# Minibinder mutations against a bacterial antitoxin subunit

The target is the antitoxin subunit of a bacterial toxin-antitoxin system.

Target sequence: MKQQKDYIELLSNELKLLENSVATFVASCEKCKKIGLKKDYNFEELESFDSLTSKFARTSDIFTQKILKTIFFILRENTITFIDKVNLAEKLCLITSADDLIEIRDLRNLIAHEYIPENIIGLFQDIFNLSESLLKSIEMTKTYCLSFFSEK

Starting binder sequence: HPPGATPNQRLARELREHLREQAPTFEELAARAGEDAVLRYQYILFLDDDGDSPQEIRLHLDALDDLLEAAGDDEDAREKVRVAKGFLERMQ

Backbone model:
Amino acid sequence: MKQQKDYIELLSNELKLLENSVATFVASCEKCKKIGLKKDYNFEELESFDSLTSKFARTSDIFTQKILKTIFFILRENTITFIDKVNLAEKLCLITSADDLIEIRDLRNLIAHEYIPENIIGLFQDIFNLSESLLKSIEMTKTYCLSFFSEK
Amino acid sequence: HPPGATPNQRLARELREHLREQAPTFEELAARAGEDAVLRYQYILFLDDDGDSPQEIRLHLDALDDLLEAAGDDEDAREKVRVAKGFLERMQ
Repeated sequence: MKQQKDYIELLSNELKLLENSVATFVASCEKCKKIGLKKDYNFEELESFDSLTSKFARTSDIFTQKILKTIFFILRENTITFIDKVNLAEKLCLITSADDLIEIRDLRNLIAHEYIPENIIGLFQDIFNLSESLLKSIEMTKTYCLSFFSEK
Repeated sequence: HPPGATPNQRLARELREHLREQAPTFEELAARAGEDAVLRYQYILFLDDDGDSPQEIRLHLDALDDLLEAAGDDEDAREKVRVAKGFLERMQ
């Protein structure tokens, strides 16, 4: 009983962290969409896209490594690989699709290991497309989490 | 590939290794303490490579305190739990 409340409080705090990350990520998305996809970028435009990739990775990490982990702990799902976690999240309508979250992880890993591909326009297009799916999944999960705060 | 892990990353690895090496003792203590203690012990096993948040660390320390109580006068079991607590306390 007290233990359950402690983990629900943890989830609440993690959701606040996520909301702060989403706010800066969305602002960065809007800025970079105004710059648009171009063949050449000046230094300031490259800094804006660098910030976008960093905020995409951070928001993705908070969502998949903190939020989904804590939700599944509360639900007593204590042995889940990443693939099992996103498949269950899809089944519970926490995310748009498991395939999208796998692509988001792959893009996040690319950002973490090597930032500047030969096709930088393709990278930024992928970030724009997957950002929409990531943000929708976050909203679906936030709606699901309301059930933890409405004790019967 | 950074040449060295951060202090918290090293402490998280040492804690994980200790929990694995002493798993029979921790599993017995957790079972003795009840189903909630088993779940909280299993949550420590999912410790992130980068280390958990301060709030998560506090919850882990609370879980280990319940295992200390379950150990009673078994000094070998108590020492194994104290070693695990020591790793977490140094992360704070």

All structures and binding changes described here are computed predictions, not measurements.

## The contact face of binder helices 2 and 3

If Y43F in helix 2 and E56R in helix 3 are engineered into the starting binder, the target is predicted to find it an essentially unchanged partner. F43 stays against target Y7 and F73 and trades K69 for L10. Binder E56 forms salt bridges with target K66 and K69 but lies near the like-charged E14, whereas R56 pairs with E14 and hydrogen-bonds to T70. Gains and losses may cancel, and the starting design remains the incumbent.

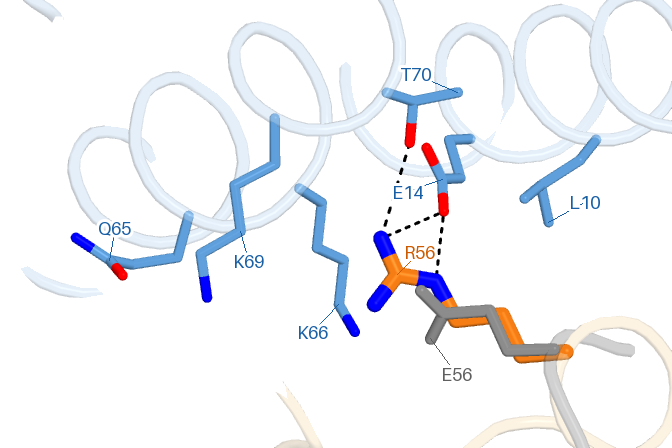
E56R near target E14, K66, K69 and T70, with the old side chain gray, the new one orange and target residues blue. Dashes in these pictures mark polar contacts in a single prediction; a bond that most other predictions lack is treated as absent in the text.

Predicted binding after R40L, D48E and Q55Y is worse than that of the incumbent. In the incumbent, R40 in helix 2 lies against target Q3 and Y7, loop residue D48 pairs with target K66 and K69, and Q55 in helix 3 touches target L10 and hydrogen-bonds to N13. The mutant has no reliable placement, so no new contacts can be assigned, and it is set aside.

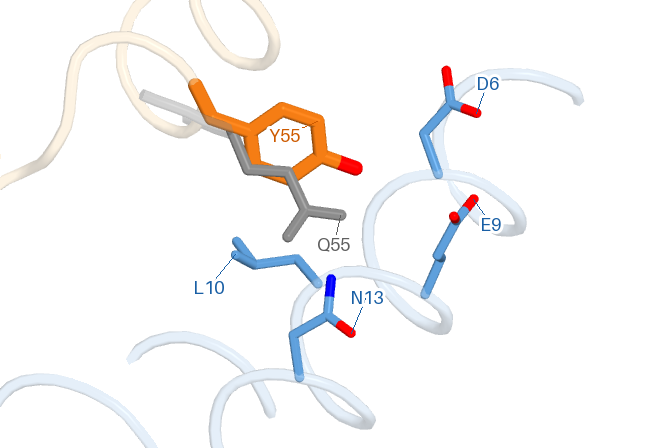
Q55Y with target D6, E9, L10 and N13.

Under R40L alone, predicted affinity moves downward. Again the binder cannot be placed with confidence, so this mutation could account for the previous decline by itself. The long, polar arginine may suit the edge formed by target Q3 and Y7 better than a branched hydrocarbon does. R40 stays.

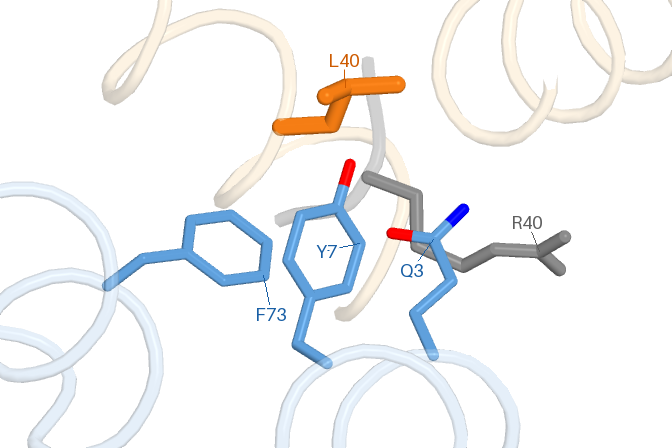
R40L with target Q3, Y7 and F73.

## Helix 2 near target F73 and R76

The next design changes helix 2 by L39Y, and the predicted outcome is an improvement. Leucine rests against target F73 and R76; tyrosine keeps both and also reaches Q3 and Y7. The larger ring probably helps by covering more of this partly aromatic surface. The design becomes the incumbent.

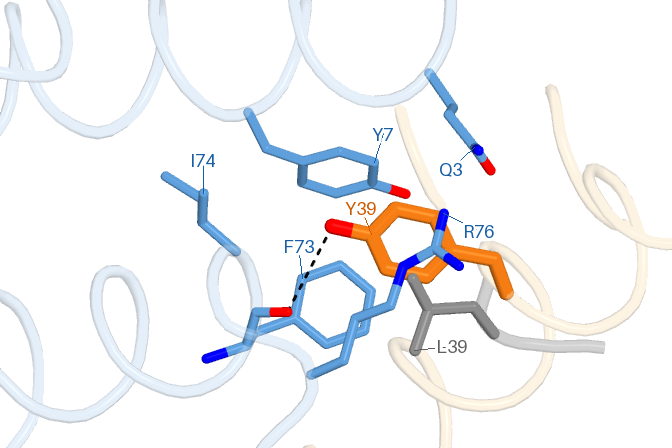
L39Y with target Q3, Y7, F73 and R76.

If Y39R is then introduced, the target is expected to find the binder a looser partner. Arginine hydrogen-bonds to the backbone of target F73, but gives up Q3 and Y7 and brings positive charge close to target R76. Binder D48 also loses its salt bridge to target K69. These losses appear to outweigh the new bond in this setting, and Y39 is retained.

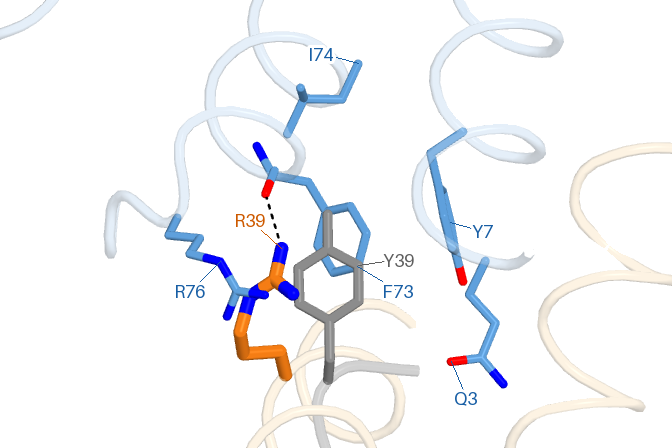
Y39R with target Q3, Y7, F73 and R76.

## Helices 2 and 3 and their connecting loop

Modelled binding after D36R and L59H is far worse than that of the incumbent. Before mutation, D36 in helix 2 touches target Q3, and L59 in helix 3 lies against target D6 and Y7. No dependable complex emerges. Positive charge near target R76 and a polar ring replacing leucine are both plausible liabilities, and neither is kept.

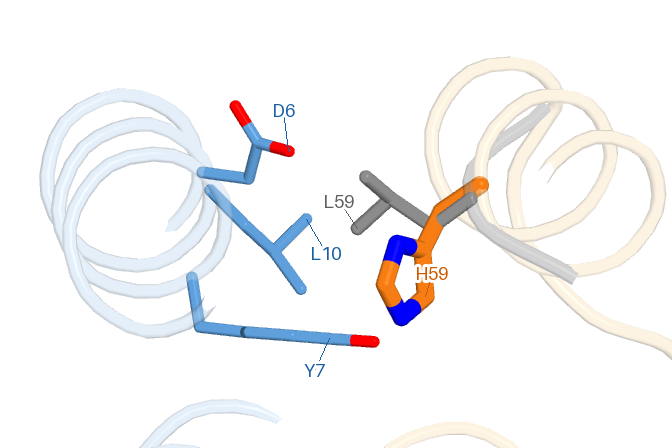
L59H laid onto the earlier design's pose, with target D6, Y7 and L10.

Under D36V, E56N and L59Q, computed affinity drops sharply. The design removes two negative charges, including the one at position 56 that pairs with target K66 and K69, and again makes position 59 polar. Its placement is uncertain and the effects cannot be separated. The incumbent stands.

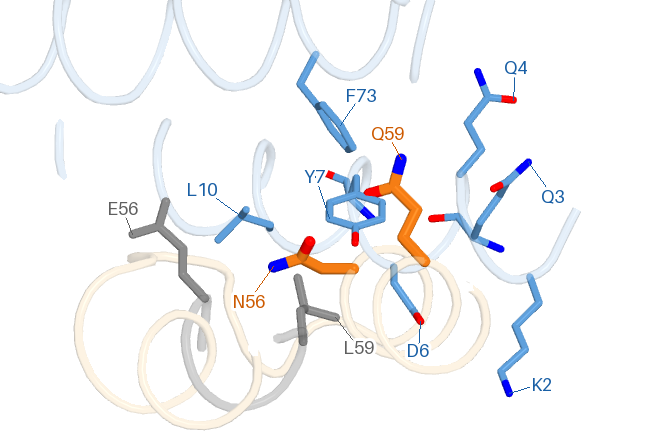
E56N and L59Q laid onto the earlier design's pose, with target D6, Y7, L10 and F73.

Another design combines D36T, Y43F and D48F, and the predicted outcome is a decline. T36 hydrogen-bonds to target R76, while F43 keeps target K69 and F73 but loses Y7. F48 finds no lasting contact where aspartate paired with target K66 and K69, and binder F46 loses its backbone hydrogen bond to K69. Removing an acid beside these lysines is a likely cost, though it is not isolated. The design is dropped.

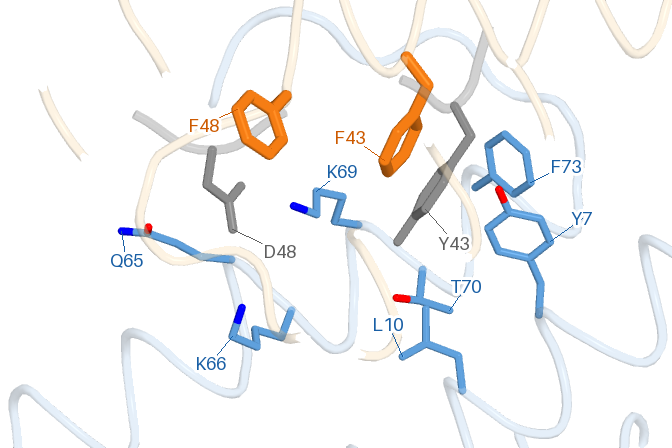
Y43F and D48F with target Y7, K66, K69 and F73.

If E28A, Y43F and Q55L are built in, the target is predicted to find the binder a tighter partner. Position 28, in helix 1, has no steady target contact before or after. F43 adds target L10 to its contacts with Y7, K69 and F73, and L55 gives up the hydrogen bond to target N13 to lie against E9 and L10. Binder D49 also gains hydrogen bonding to target Q65. Better nonpolar cover of target L10 may explain the gain, but no single mutation can be credited. All three pass into the new incumbent.

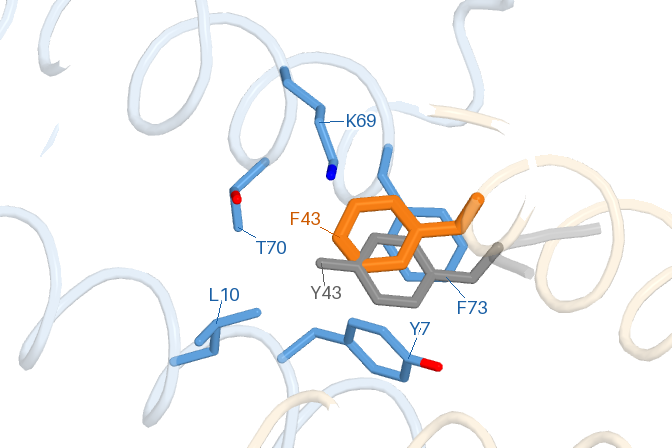
Y43F with target Y7, L10, K69 and F73.

Predicted binding after F43I and L59W falls far below that of the incumbent. Both original side chains meet target Y7 and L10, and the mutant has no trustworthy pose. Isoleucine may underfill the space left by the ring, or tryptophan may crowd the leucine's site. F43 and L59 remain.

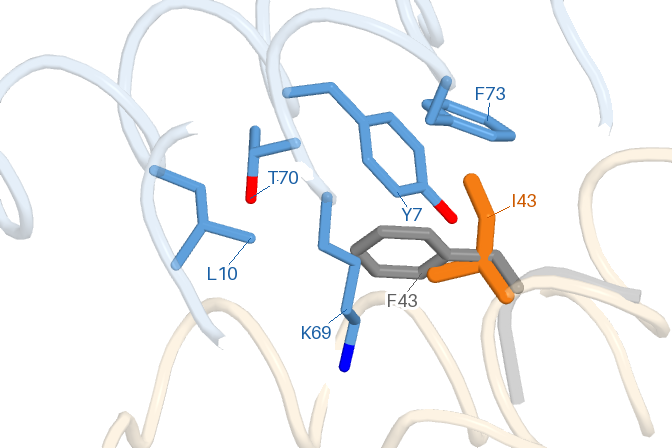
F43I laid onto the earlier design's pose, with target Y7, L10, K69 and F73.

## The loop and the adjoining helix 2

Under the loop mutation G51E, predicted affinity hardly moves. Glycine only grazes target K66, and glutamate hydrogen-bonds to it through the backbone. The added carboxylate finds no partner, which may be why it brings no benefit. The incumbent is unchanged.

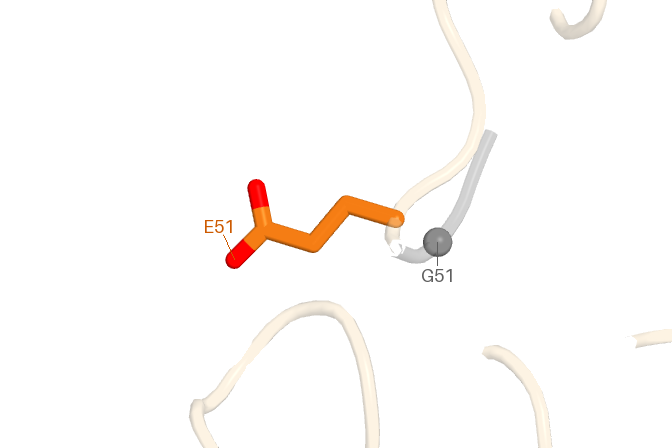
G51E, with no target residue close enough to be drawn.

Two changes are made to helix 2, D36E and Y39R, and the computed outcome is an improvement. E36 keeps the salt bridge that D36 makes with target R76 in this incumbent, and binder E35 now joins it. Y39 here touches only R76, while R39 also lies against target F73 and hydrogen-bonds to its backbone. Y39R was unfavorable earlier, so context evidently matters: the tyrosine now has fewer contacts to lose, and the glutamates may offset repulsion between the arginines. Both mutations are carried forward.

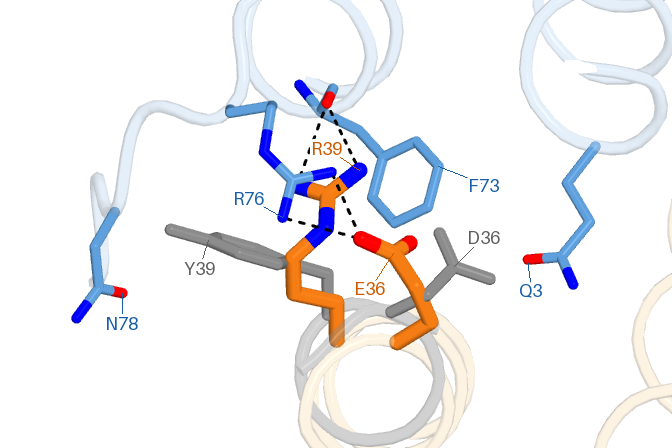
Y39R and D36E with target F73, R76 and N78.

If F46D is placed in the loop, the target is expected to find the binder a tighter partner. Phenylalanine simply rests against target K69. Aspartate preserves that contact and adds a backbone hydrogen bond to K69 and a salt bridge with target K85, while binder F43 gains a backbone hydrogen bond to K69. An acid appears to suit this lysine-rich patch better than a ring, and the design becomes the incumbent.

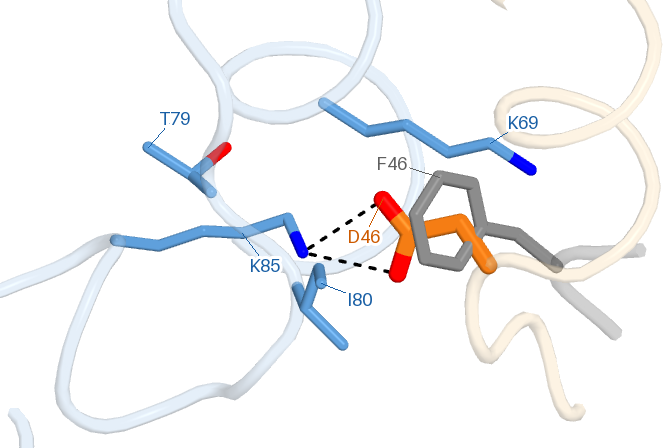
F46D with target K69, T79, I80 and K85.

Modelled binding after R39V and F43Y is far worse than the incumbent's, and the pose is unreliable. Valine lacks arginine's reach and a side-chain donor for the backbone of target F73. Tyrosine adds a hydroxyl where F43 is surrounded by target Y7, L10, K69, T70 and F73. The starting design accommodates tyrosine, so the hydroxyl cannot simply be blamed. Neither mutation is kept.

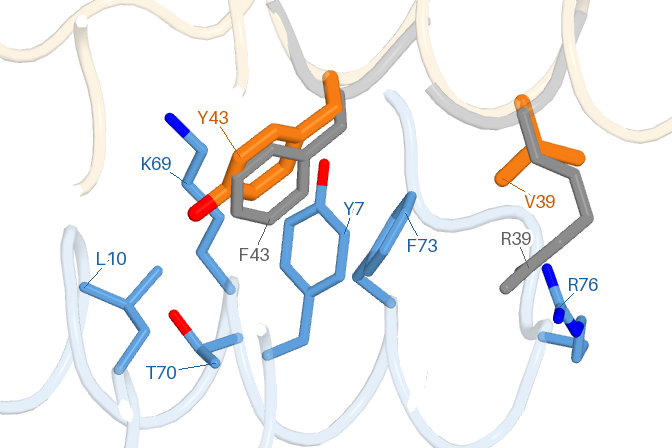
F43Y and R39V with target Y7, L10, F73 and R76.

## Contacting and non-contacting positions in the helices

Under R58K in binder helix 3, predicted affinity stays about level. Neither side chain holds a steady contact with the target, and the charge is conserved, so little effect is unsurprising. The incumbent keeps arginine.

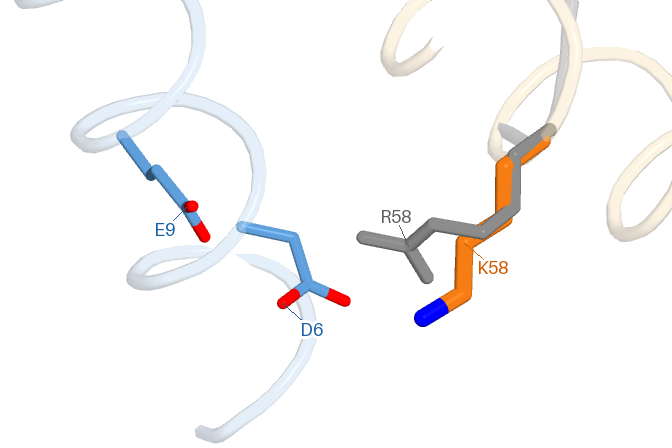
Binder mutation R58K with target D6 and E9.

The following design carries L19A and R39H, and the predicted outcome is a decline. Position 19, in helix 1, stays clear of the target. H39 retains arginine's contacts with target F73 and R76 without the charge clash, so its own contacts do not explain the result. Binder F43 loses its backbone hydrogen bond to target K69, and binder D50 approaches the like-charged target D61. L19A might also loosen the binder's fold. The design is not adopted.

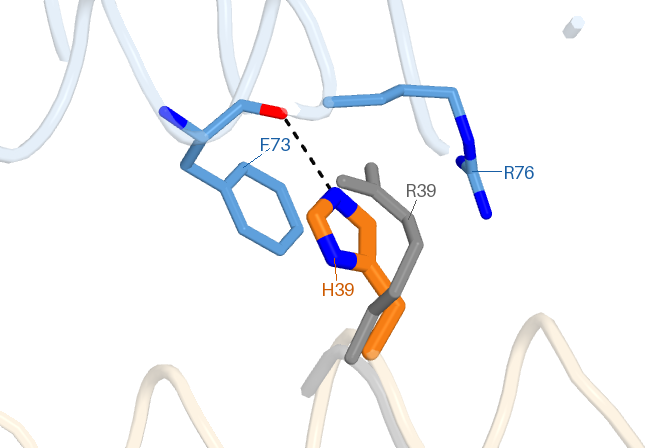
R39H with target F73 and R76.

If L59G is introduced in helix 3, the target is predicted to find the binder a far looser partner. Leucine contacts target D6, Y7 and L10, and glycine loses them all. Hydrogen bonds from binder F43 to target K69 and from binder D49 to target Q65 also disappear. This single mutation suggests that L59 anchors the helix, although glycine may also destabilize it. L59 stays.

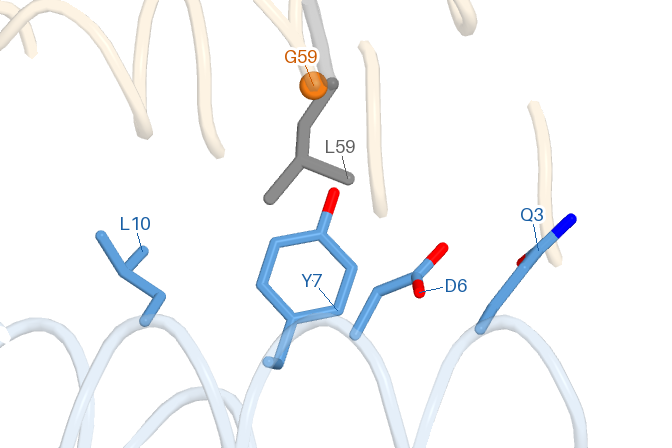
L59G with target D6, Y7 and L10.

Computed binding after R39E, F43I and E56D is far worse than that of the incumbent, with no convincing placement. E39 cannot donate arginine's hydrogen bond to target F73, I43 lacks the central ring, and D56 has a shorter reach toward target K66. Their individual effects are unresolved, and the incumbent stands.

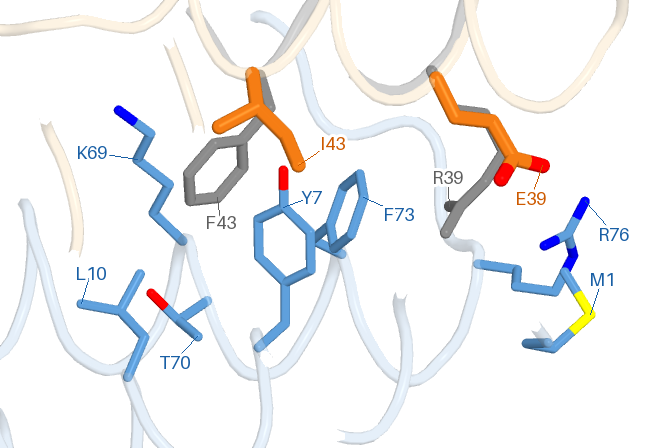
F43I and R39E laid onto the earlier design's pose, with target Y7, L10, F73 and R76.

## What the predictions favor

The best design is the incumbent established by F46D. It differs from the start by E28A, D36E, L39R, Y43F, F46D and Q55L, and is predicted to bind far better, with a confidently modelled interface.

Final binder sequence: HPPGATPNQRLARELREHLREQAPTFEALAARAGEEAVRRYQFILDLDDDGDSPLEIRLHLDALDDLLEAAGDDEDAREKVRVAKGFLERMQ

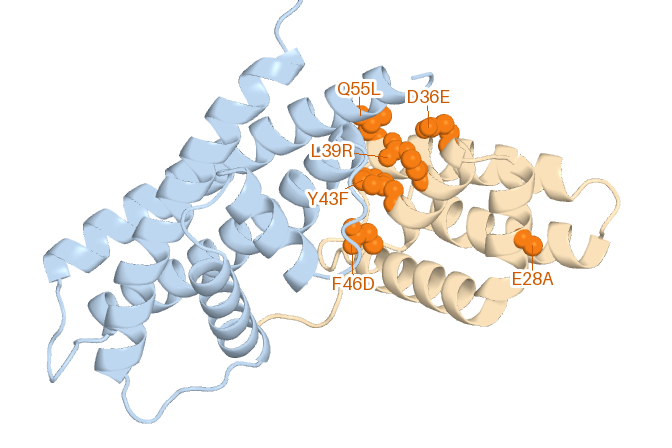
The final complex, with the target pale blue, the binder pale orange and side chains that differ from the start as orange spheres.

The predictions favor nonpolar cover of target Y7, L10 and F73, supplied by an aromatic ring at binder position 43 and leucines at 55 and 59. The evidence is most direct for L59, as positions 43 and 55 are only changed alongside others.

Around this center, they favor acids facing the target's basic residues. Binder E35 and E36 pair with target R76, D46 with K85, D48 and E56 with K66, D49 with R108, and D50 with R58. Binder position 39 does well with a large side chain against target F73 and R76: tyrosine in one setting, arginine when accompanied by E36. Binder position 40 favors arginine over leucine.

Substitutions to avoid are R40L and L59G. Designs that put polar or bulkier residues at 59, put isoleucine at 43, or remove the acid at 36 or 48 also fare poorly in the predictions, though only combinations are tested. Extra charge without a partner, as at binder position 51, brings no predicted gain.